Side-chain swaps in a nanobody designed against an Arthrobacter pterin-binding domain-containing protein

The target is a pterin-binding domain-containing protein from Arthrobacter, with the sequence: MTNGDLQKIRVAAADKEDVEFELDRAELILKEAVTEALSHGEDIEVVAEVAELPLDDVAKLAGRTADPGPILPL

The starting binder, a nanobody numbered sequentially along its chain, is: QVQLVESGGGLVQAGGSLTLSCVASGRPLSTYTMGWFRQAPGKEREFVAAITRITGRTNYADSVKGRFTISRDDAKNTVYLQMNSLKPEETAVYYCAATSSSRGLFDPGYYDYWGQGTQVTVSS

Co-folded model of the target and the binder:
């Protein structure tokens, strides 16, 4: 049943994309919140602690570096 | 390889509307997640909108939510950006981009193919 196998793959790929999309949406919201806090002069160490992000990643956002993502994906 | 060509840019009054088009050739657009980015003079390229490959989900930068709409027509091999209620600070070169990645869609570093851009100028 090659057609049935391909349909299962299509469904699974769509479901995987939906989960990844929701994670990307959440990461964008977090990045925008972190970036705004830094622009208001919040302490990088405090922002990293609250965001639950590595200090180096938040420091890169403070420096306006071009990362693969502003929040490290897992 | 896919080639992307943007069009539809131009001069518009603040509060006005424009529709950008991005025509793909060489590969079906249906194989890519598509994004729009913009770059104002002296600034970094920034995320505007993305539309996912399989399910057509859309995400927008907070600054454009409610005013901009990304869409795709795979039969025409074209992705669109409808921009309403335009503001002077949205003056920029707008880029269409394509990726096979499923993550990092707001990051220009995840996009493999880029158009040459189309200028949008919003006058007050």
């Amino acid at each position: 049943m090659t057609n049935g196998d391909l349909q299962k793959i299509r469904v699974a790929a769509a479901d995987k994309e939906d989960v990844e999309f929701e994670l990307d949406r959440a990461e964008l919201i977090l990045k925008e919140a972190v970036t705004e806090a830094l622009s208001h002069g919040e302490d990088i160490e405090v922002v990293a602690e609250v965001a639950e992000l590595p200090l180096d990643d938040v420091a890169k956002l403070a420096g306006r570096t071009a990362d693969p993502g502003p929040i490290l994906p897992l | 390889q896919v080639q992307l060509v943007e069009s539809g840019g131009g001069l518009v009054q603040a509060g006005g509307s424009l529709t950008l088009s991005c025509v793909a050739s060489g590969r079906p657009l249906s194989t890519y997640t598509m994004g729009w980015f913009r770059q104002a003079p002296g600034k970094e390229r920034e995320f505007v909108a993305a539309i996912t490959r399989i399910t057509g989900r859309t995400n927008y930068a907070d600054s454009v939510k409610g005013r901009f709409t990304i869409s795709r027509d795979d039969a025409k091999n074209t992705v669109y950006l409808q921009m309403n209620s335009l503001k002077p600070e949205e003056t920029a070169v707008y880029y269409c981009a394509a990726t096979s990645s499923s993550r990092g869609l707001f990051d220009p570093g995840y996009y493999d193919y880029w158009g040459q851009g189309t200028q949008v100028t919003v006058s007050s």

All structures and effects on binding are computed estimates that have not been tested by experiment.

Trial 1, Thr55Tyr, has an unfavorable predicted effect on binding. In the binder's CDR2 loop, Thr55 rests against target Ala14 and hydrogen-bonds to Glu17 and Asp18. Tyrosine keeps the Ala14 contact and a backbone bond to Glu17, but its hydroxyl reaches Asp15, and the side-chain bonds to Glu17 and Asp18 disappear. A shorter polar group seems better placed for these neighboring carboxylates. The starting sequence remains the working design.

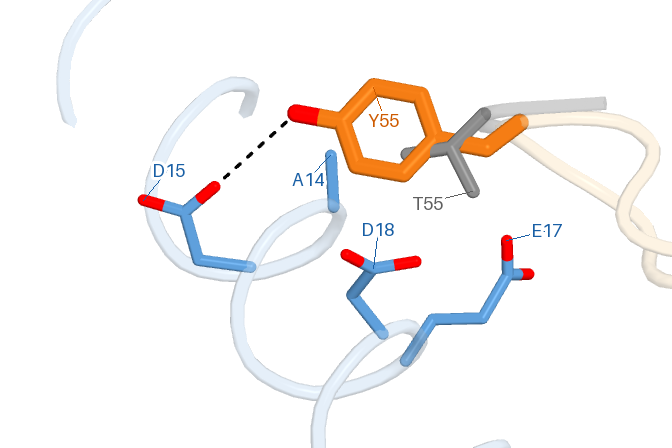
Thr55Tyr beside target Ala14, Asp15, Glu17 and Asp18, with the old side chain gray, the new one orange and target residues blue. Dashes in these pictures mark polar contacts in a single prediction; only those that persist from model to model count as bonds in the text.

In trial 2, the Ile54Ser variant probably binds less strongly. Ile54, also in CDR2, covers target Ala13, Ala14 and Glu17, and its backbone bonds to Glu17. With serine, the complex cannot be modeled reliably. Alanines leave a shallow nonpolar patch on a helix, which a small polar residue presumably cannot cover. Ile54 stays.

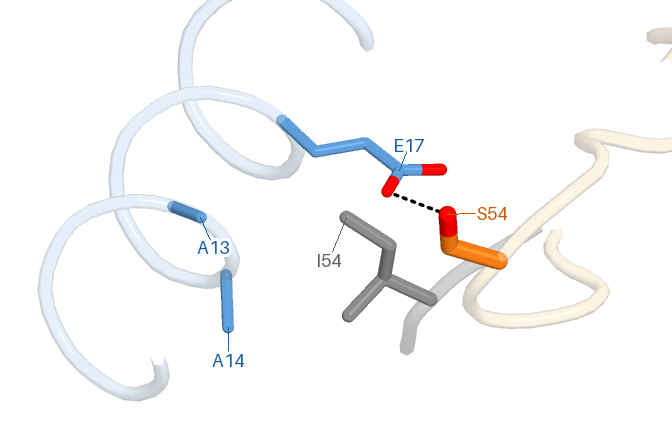
Ile54Ser with target Ala13, Ala14 and Glu17.

Following Arg103Met in trial 3, the complex shows essentially unchanged predicted binding. The CDR3 arginine lies along target Glu20, Leu23 and Asp24 and forms salt bridges with Asp24 and Glu27. Methionine gives up the bridges but still meets Glu20 and Leu23, while binder Leu105 gains contact with Asp24. Nonpolar contact may compensate, or the bridges may contribute little. The swap is not adopted.

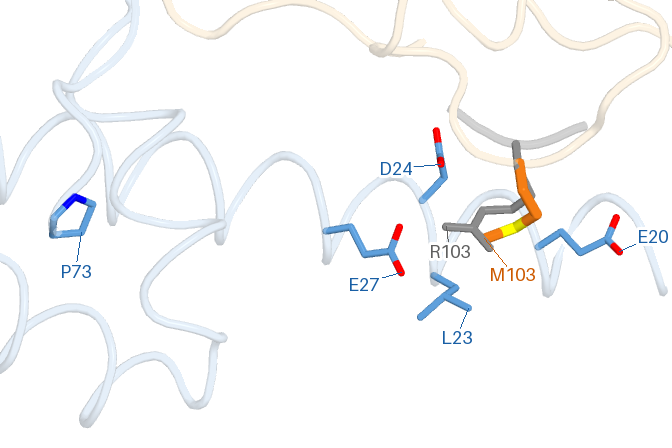
Arg103Met with target Glu20, Leu23, Asp24, Glu27 and Pro73.

For trial 4, Thr33Arg, the computed effect on binding is favorable. This CDR1 position is marginal in both models: threonine grazes target Glu17, and arginine grazes Asp24. The binder, however, settles differently. Its Leu105 and Phe106 now meet target Phe21, and Phe106 also reaches Arg25, while Ser102 and Arg103 lose contacts with Glu20 and Phe106 leaves Glu27. The gain may come from better coverage of Phe21 or from added positive charge near an acidic surface. Arg33 enters the working design.

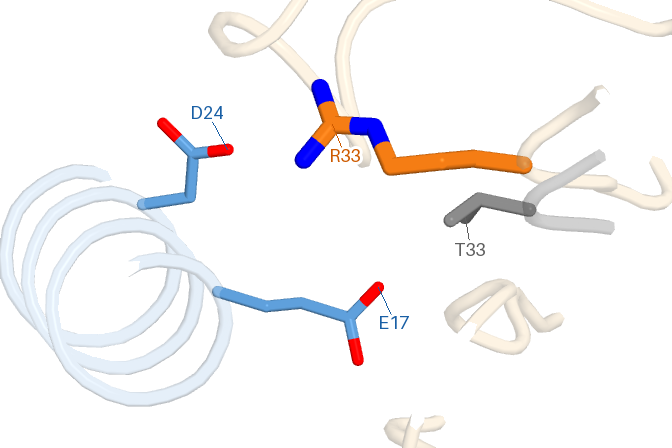
Thr33Arg with target Glu17 and Asp24.

The Ile54Leu variant of trial 5 probably binds about as strongly as the working design. Leucine retains target Ala13 and Glu17, including the backbone bond, but loses Ala14, and binder Arg103 gains contact with Glu20 and Asp24. Taken with the serine result, this suggests that nonpolar bulk matters more here than exact branching. Ile54 is retained.

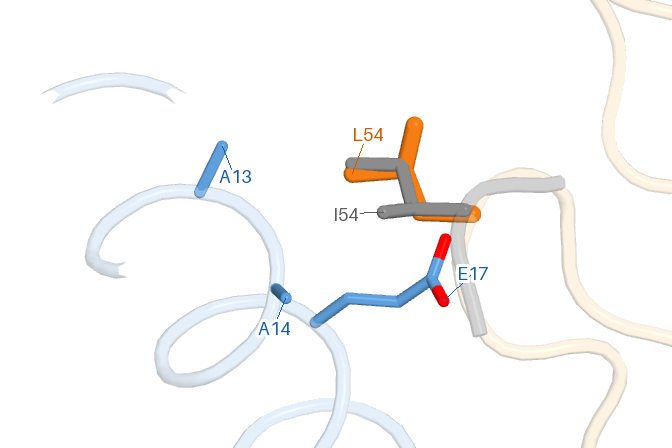
Ile54Leu with target Ala13, Ala14 and Glu17.

After Ser102Thr in trial 6, modeled binding is about the same. Ser102 in CDR3 only brushes target Glu20 and Asp24. Threonine, larger by a methyl group, makes fuller contact with Glu20, but a small addition against a charged side chain apparently counts for little. Serine stays.

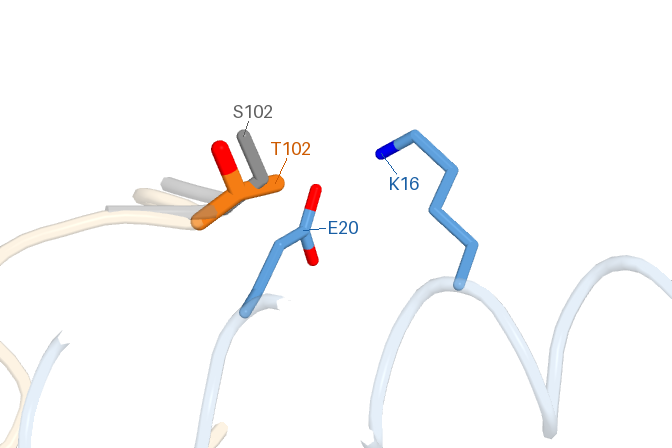
Ser102Thr with target Lys16 and Glu20.

Trial 7, Thr55Ile + Arg103Phe, has a strongly unfavorable predicted effect on binding. No dependable arrangement of the complex emerges. Isoleucine lacks the hydroxyl that Thr55 offers to target Glu17 and Asp18, while phenylalanine replaces an arginine that now only skims Asp24. Placing hydrocarbon beside carboxylates could be costly at either site, and the trial cannot separate them. Both swaps are dropped.

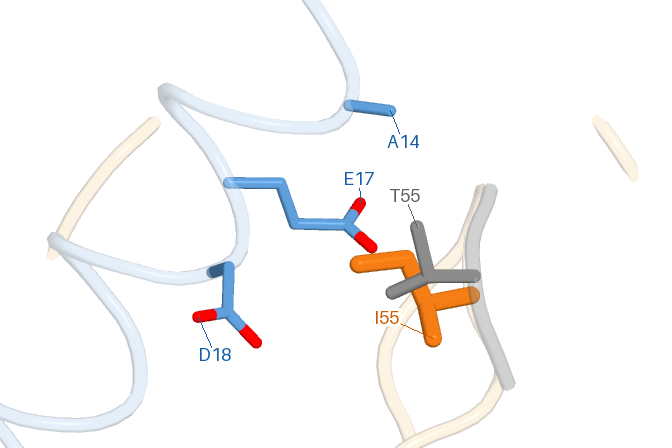
The Thr55Ile swap with target Ala14, Glu17 and Asp18.

In trial 8, the Gly104Leu variant is expected to bind less strongly. This CDR3 position bonds to target Asp24 through its backbone with either residue, and the leucine side chain finds no partner. Elsewhere, binder Arg33 gains a salt bridge to Glu17, and Asp62 and Ser102 gain hydrogen bonds to Glu32 and Glu20. However, Leu105 and Phe106 leave target Phe21, and Asn59 leaves Arg25. Glycine may permit a loop shape that covers Phe21, an advantage the new polar contacts do not seem to replace. Gly104 is kept.

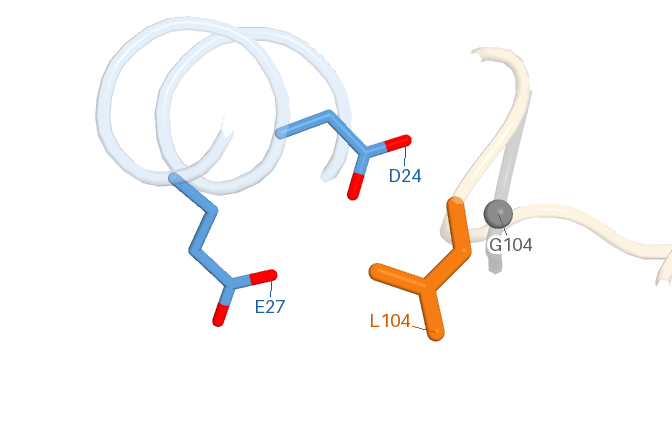
Gly104Leu with target Asp24 and Glu27.

Following Leu105Phe in trial 9, the complex shows severely impaired predicted binding. Leu105 in CDR3 sits against target Phe21 and Asp24, with a backbone bond to Asp24. The phenylalanine variant cannot be placed on the target with confidence. Although both residues are hydrophobic, the rigid ring is plausibly too large for this space. Leu105 remains.

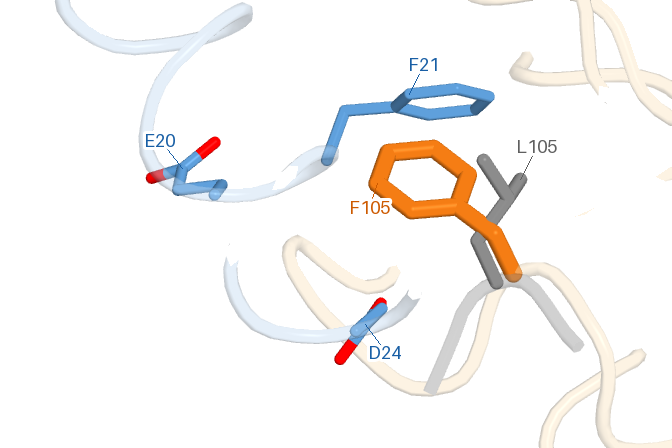
Leu105Phe with target Glu20, Phe21 and Asp24.

For trial 10, Asn59Glu, the predicted effect on binding is neutral. Asn59 in CDR2 touches target Phe21 and Arg25. Glutamate keeps the Phe21 contact and forms a salt bridge with Arg25. The cost of drawing a charge out of water beside an aromatic ring may cancel the benefit of the pairing. The working design is unchanged.

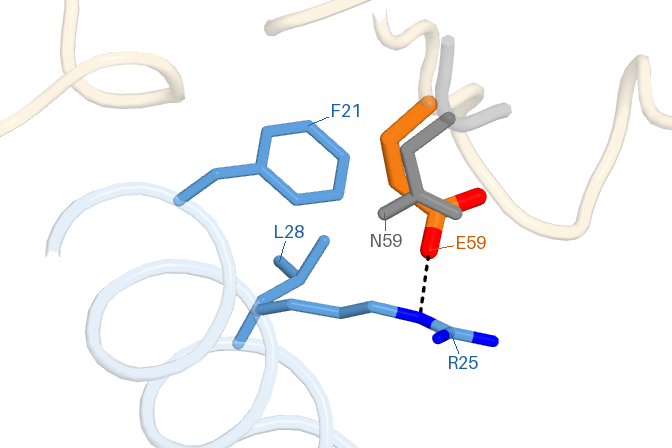
Asn59Glu with target Phe21, Arg25 and Leu28.

The Asn59Leu variant of trial 11 probably binds much more strongly. Leucine keeps contact with target Phe21 and Arg25 and extends to Leu28. The binder also moves: Phe106 leaves Phe21 and Arg25 for Glu27, and the backbone of framework Asp62 bonds to Glu32. Phe21, Leu28 and the hydrocarbon stem of Arg25 occupy successive helical turns, forming a nonpolar strip that leucine appears to suit better than asparagine or glutamate. Leu59 joins Arg33 in the working design.

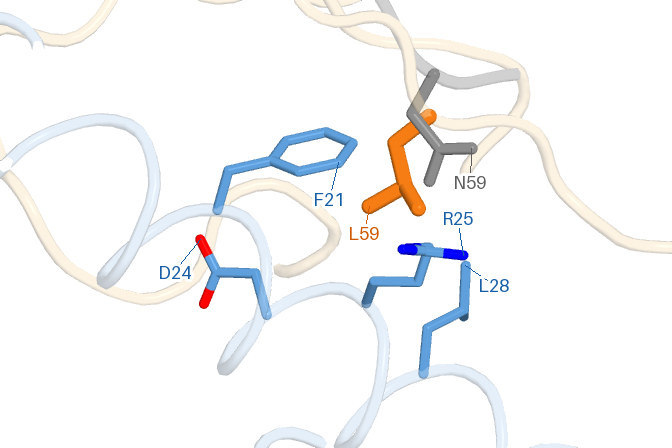
Asn59Leu with target Phe21, Asp24, Arg25 and Leu28.

After Ser102Asn + Tyr110Phe in trial 12, computed binding is essentially unchanged. Ser102 has only glancing contact with target Lys16, Glu20 and Asp24, whereas asparagine rests against Glu20 and hydrogen-bonds to it. Position 110, also in CDR3, has no consistent target contact with either ring. As with threonine, closer contact with Glu20 brings no evident gain, though the second swap could mask one. Neither is adopted.

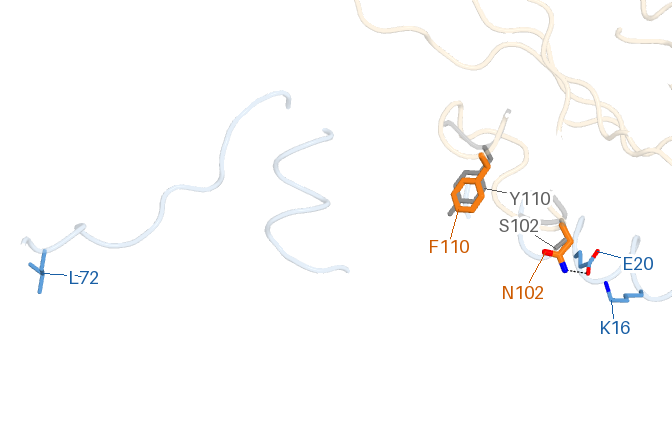
Ser102Asn + Tyr110Phe with target Lys16, Glu20 and Leu72.

Trial 13, Arg33His + Thr55Asn, has a favorable predicted effect on binding. Arg33 has by now no lasting target contact, whereas histidine lies against Glu17. Asn55 preserves the threonine's contacts with target Ala14, Glu17 and Asp18 and adds a hydrogen bond to the Ala14 backbone, as suits a short amide able to bond in several directions. Binder Arg103 also settles along Glu20, Leu23 and Asp24. Either swap or both could account for the gain. Both are carried forward with Leu59.

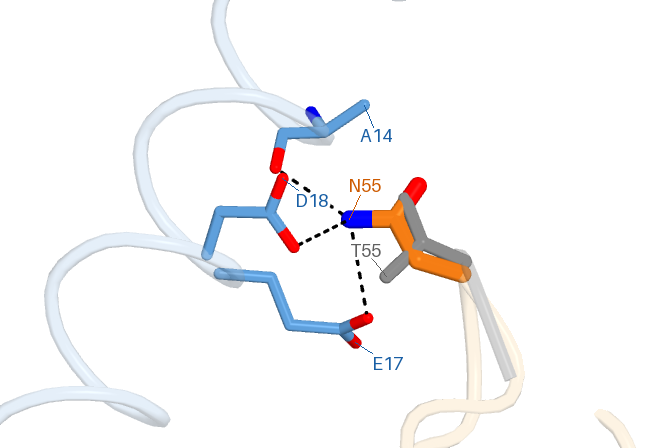
The Thr55Asn swap with target Ala14, Glu17 and Asp18.

In trial 14, the Leu59Tyr variant probably binds much less strongly. Leucine spans target Phe21, Arg25 and Leu28, but tyrosine yields no trustworthy model of the complex. The site seems to reward nonpolar character only within a size limit, which the long, rigid phenol may exceed. Leu59 stays.

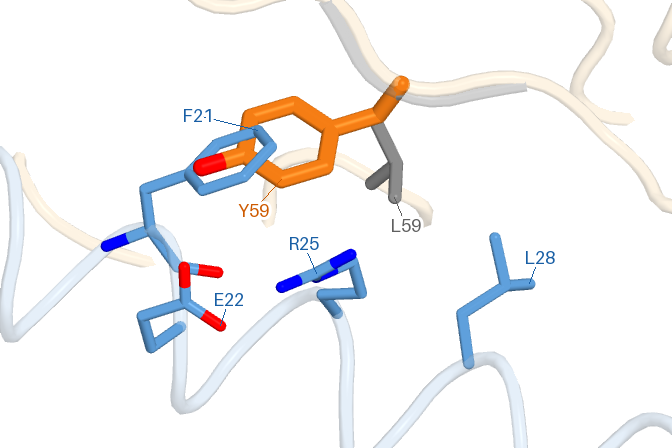
Leu59Tyr, with the variant superimposed on the earlier design's pose, beside target Phe21, Glu22, Arg25 and Leu28.

Following Asn55Tyr in trial 15, the complex shows impaired predicted binding. As in trial 1, tyrosine touches target Ala14 and Asp18, bonds to Asp15 and retains the backbone bond to Glu17. It forfeits the asparagine's bonds to Glu17, Asp18 and the Ala14 backbone. The same result in a different background supports a preference for a compact polar residue. Asn55 is kept.

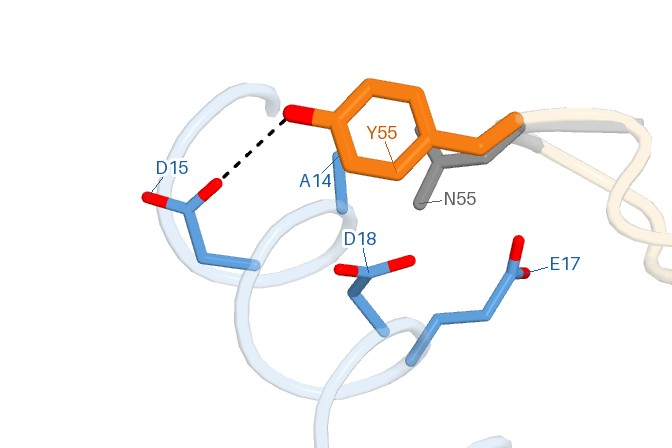
Asn55Tyr with target Ala14, Asp15, Glu17 and Asp18.

For trial 16, Leu59Asn, the modeled effect on binding is unfavorable. The restored asparagine touches target Phe21 and Arg25 but falls short of Leu28. Binder Phe106 moves onto Phe21, Asp24 and Arg25, while Leu105 loses its packing against Phe21 and Asp24, and Asp62 loses its bond to Glu32. Largely reversing trial 11, this suggests that Leu59 both fills its own site and helps set the binder's position. Leucine is retained.

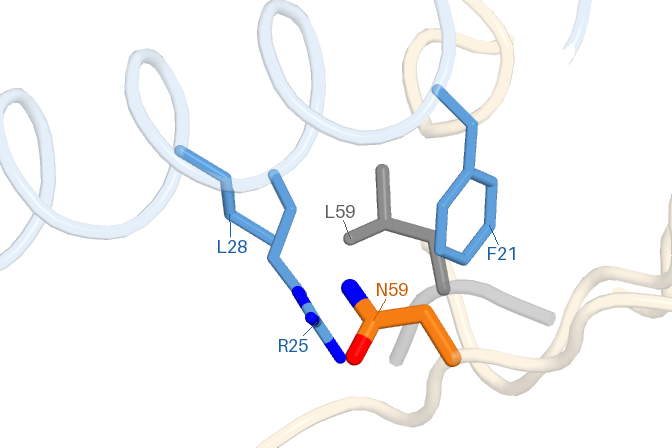
Leu59Asn with target Phe21, Arg25 and Leu28.

The best design overall is that of trial 13, which differs from the start by Thr33His + Thr55Asn + Asn59Leu. It has a confidently modeled interface and is predicted to bind much more strongly than the starting binder. Its sequence is: QVQLVESGGGLVQAGGSLTLSCVASGRPLSTYHMGWFRQAPGKEREFVAAITRINGRTLYADSVKGRFTISRDDAKNTVYLQMNSLKPEETAVYYCAATSSSRGLFDPGYYDYWGQGTQVTVSS

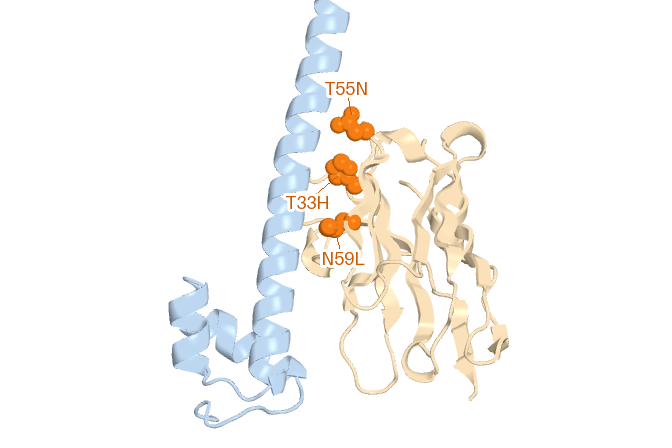
The final complex, with the target pale blue, the binder pale orange and side chains that differ from the start shown as orange spheres.

The predictions favor a binder that covers the target's nonpolar helical strip with medium-sized aliphatic side chains. The clearest preference is leucine at binder position 59, across target Phe21, Arg25 and Leu28. Leu105 also meets Phe21, and Gly104 appears to help position it. Isoleucine or leucine at 54 suits the patch around target Ala13. Binder Phe47 and Phe106 add contact with Leu28, although neither is varied here.

Around target Glu17 and Asp18, the models favor short hydrogen-bonding side chains, with threonine or asparagine at binder position 55. The best design pairs Asn55 with His33, whose separate contributions are unresolved. Untested Thr52 and Arg57 also serve this acidic stretch, bonding to Glu17 and pairing with Asp18 and Glu22, respectively. Position 102 is permissive among the small polar residues tried, and 103 accepts methionine in place of arginine.

The predictions argue against aromatic rings at binder positions 55, 59 and 105, serine at 54, a bulky residue at 104, and the combination of Ile55 with Phe103. An extra salt bridge or hydrogen bond does not by itself ensure a predicted gain, and seems a poor exchange for close nonpolar contact around target Phe21 and Leu28.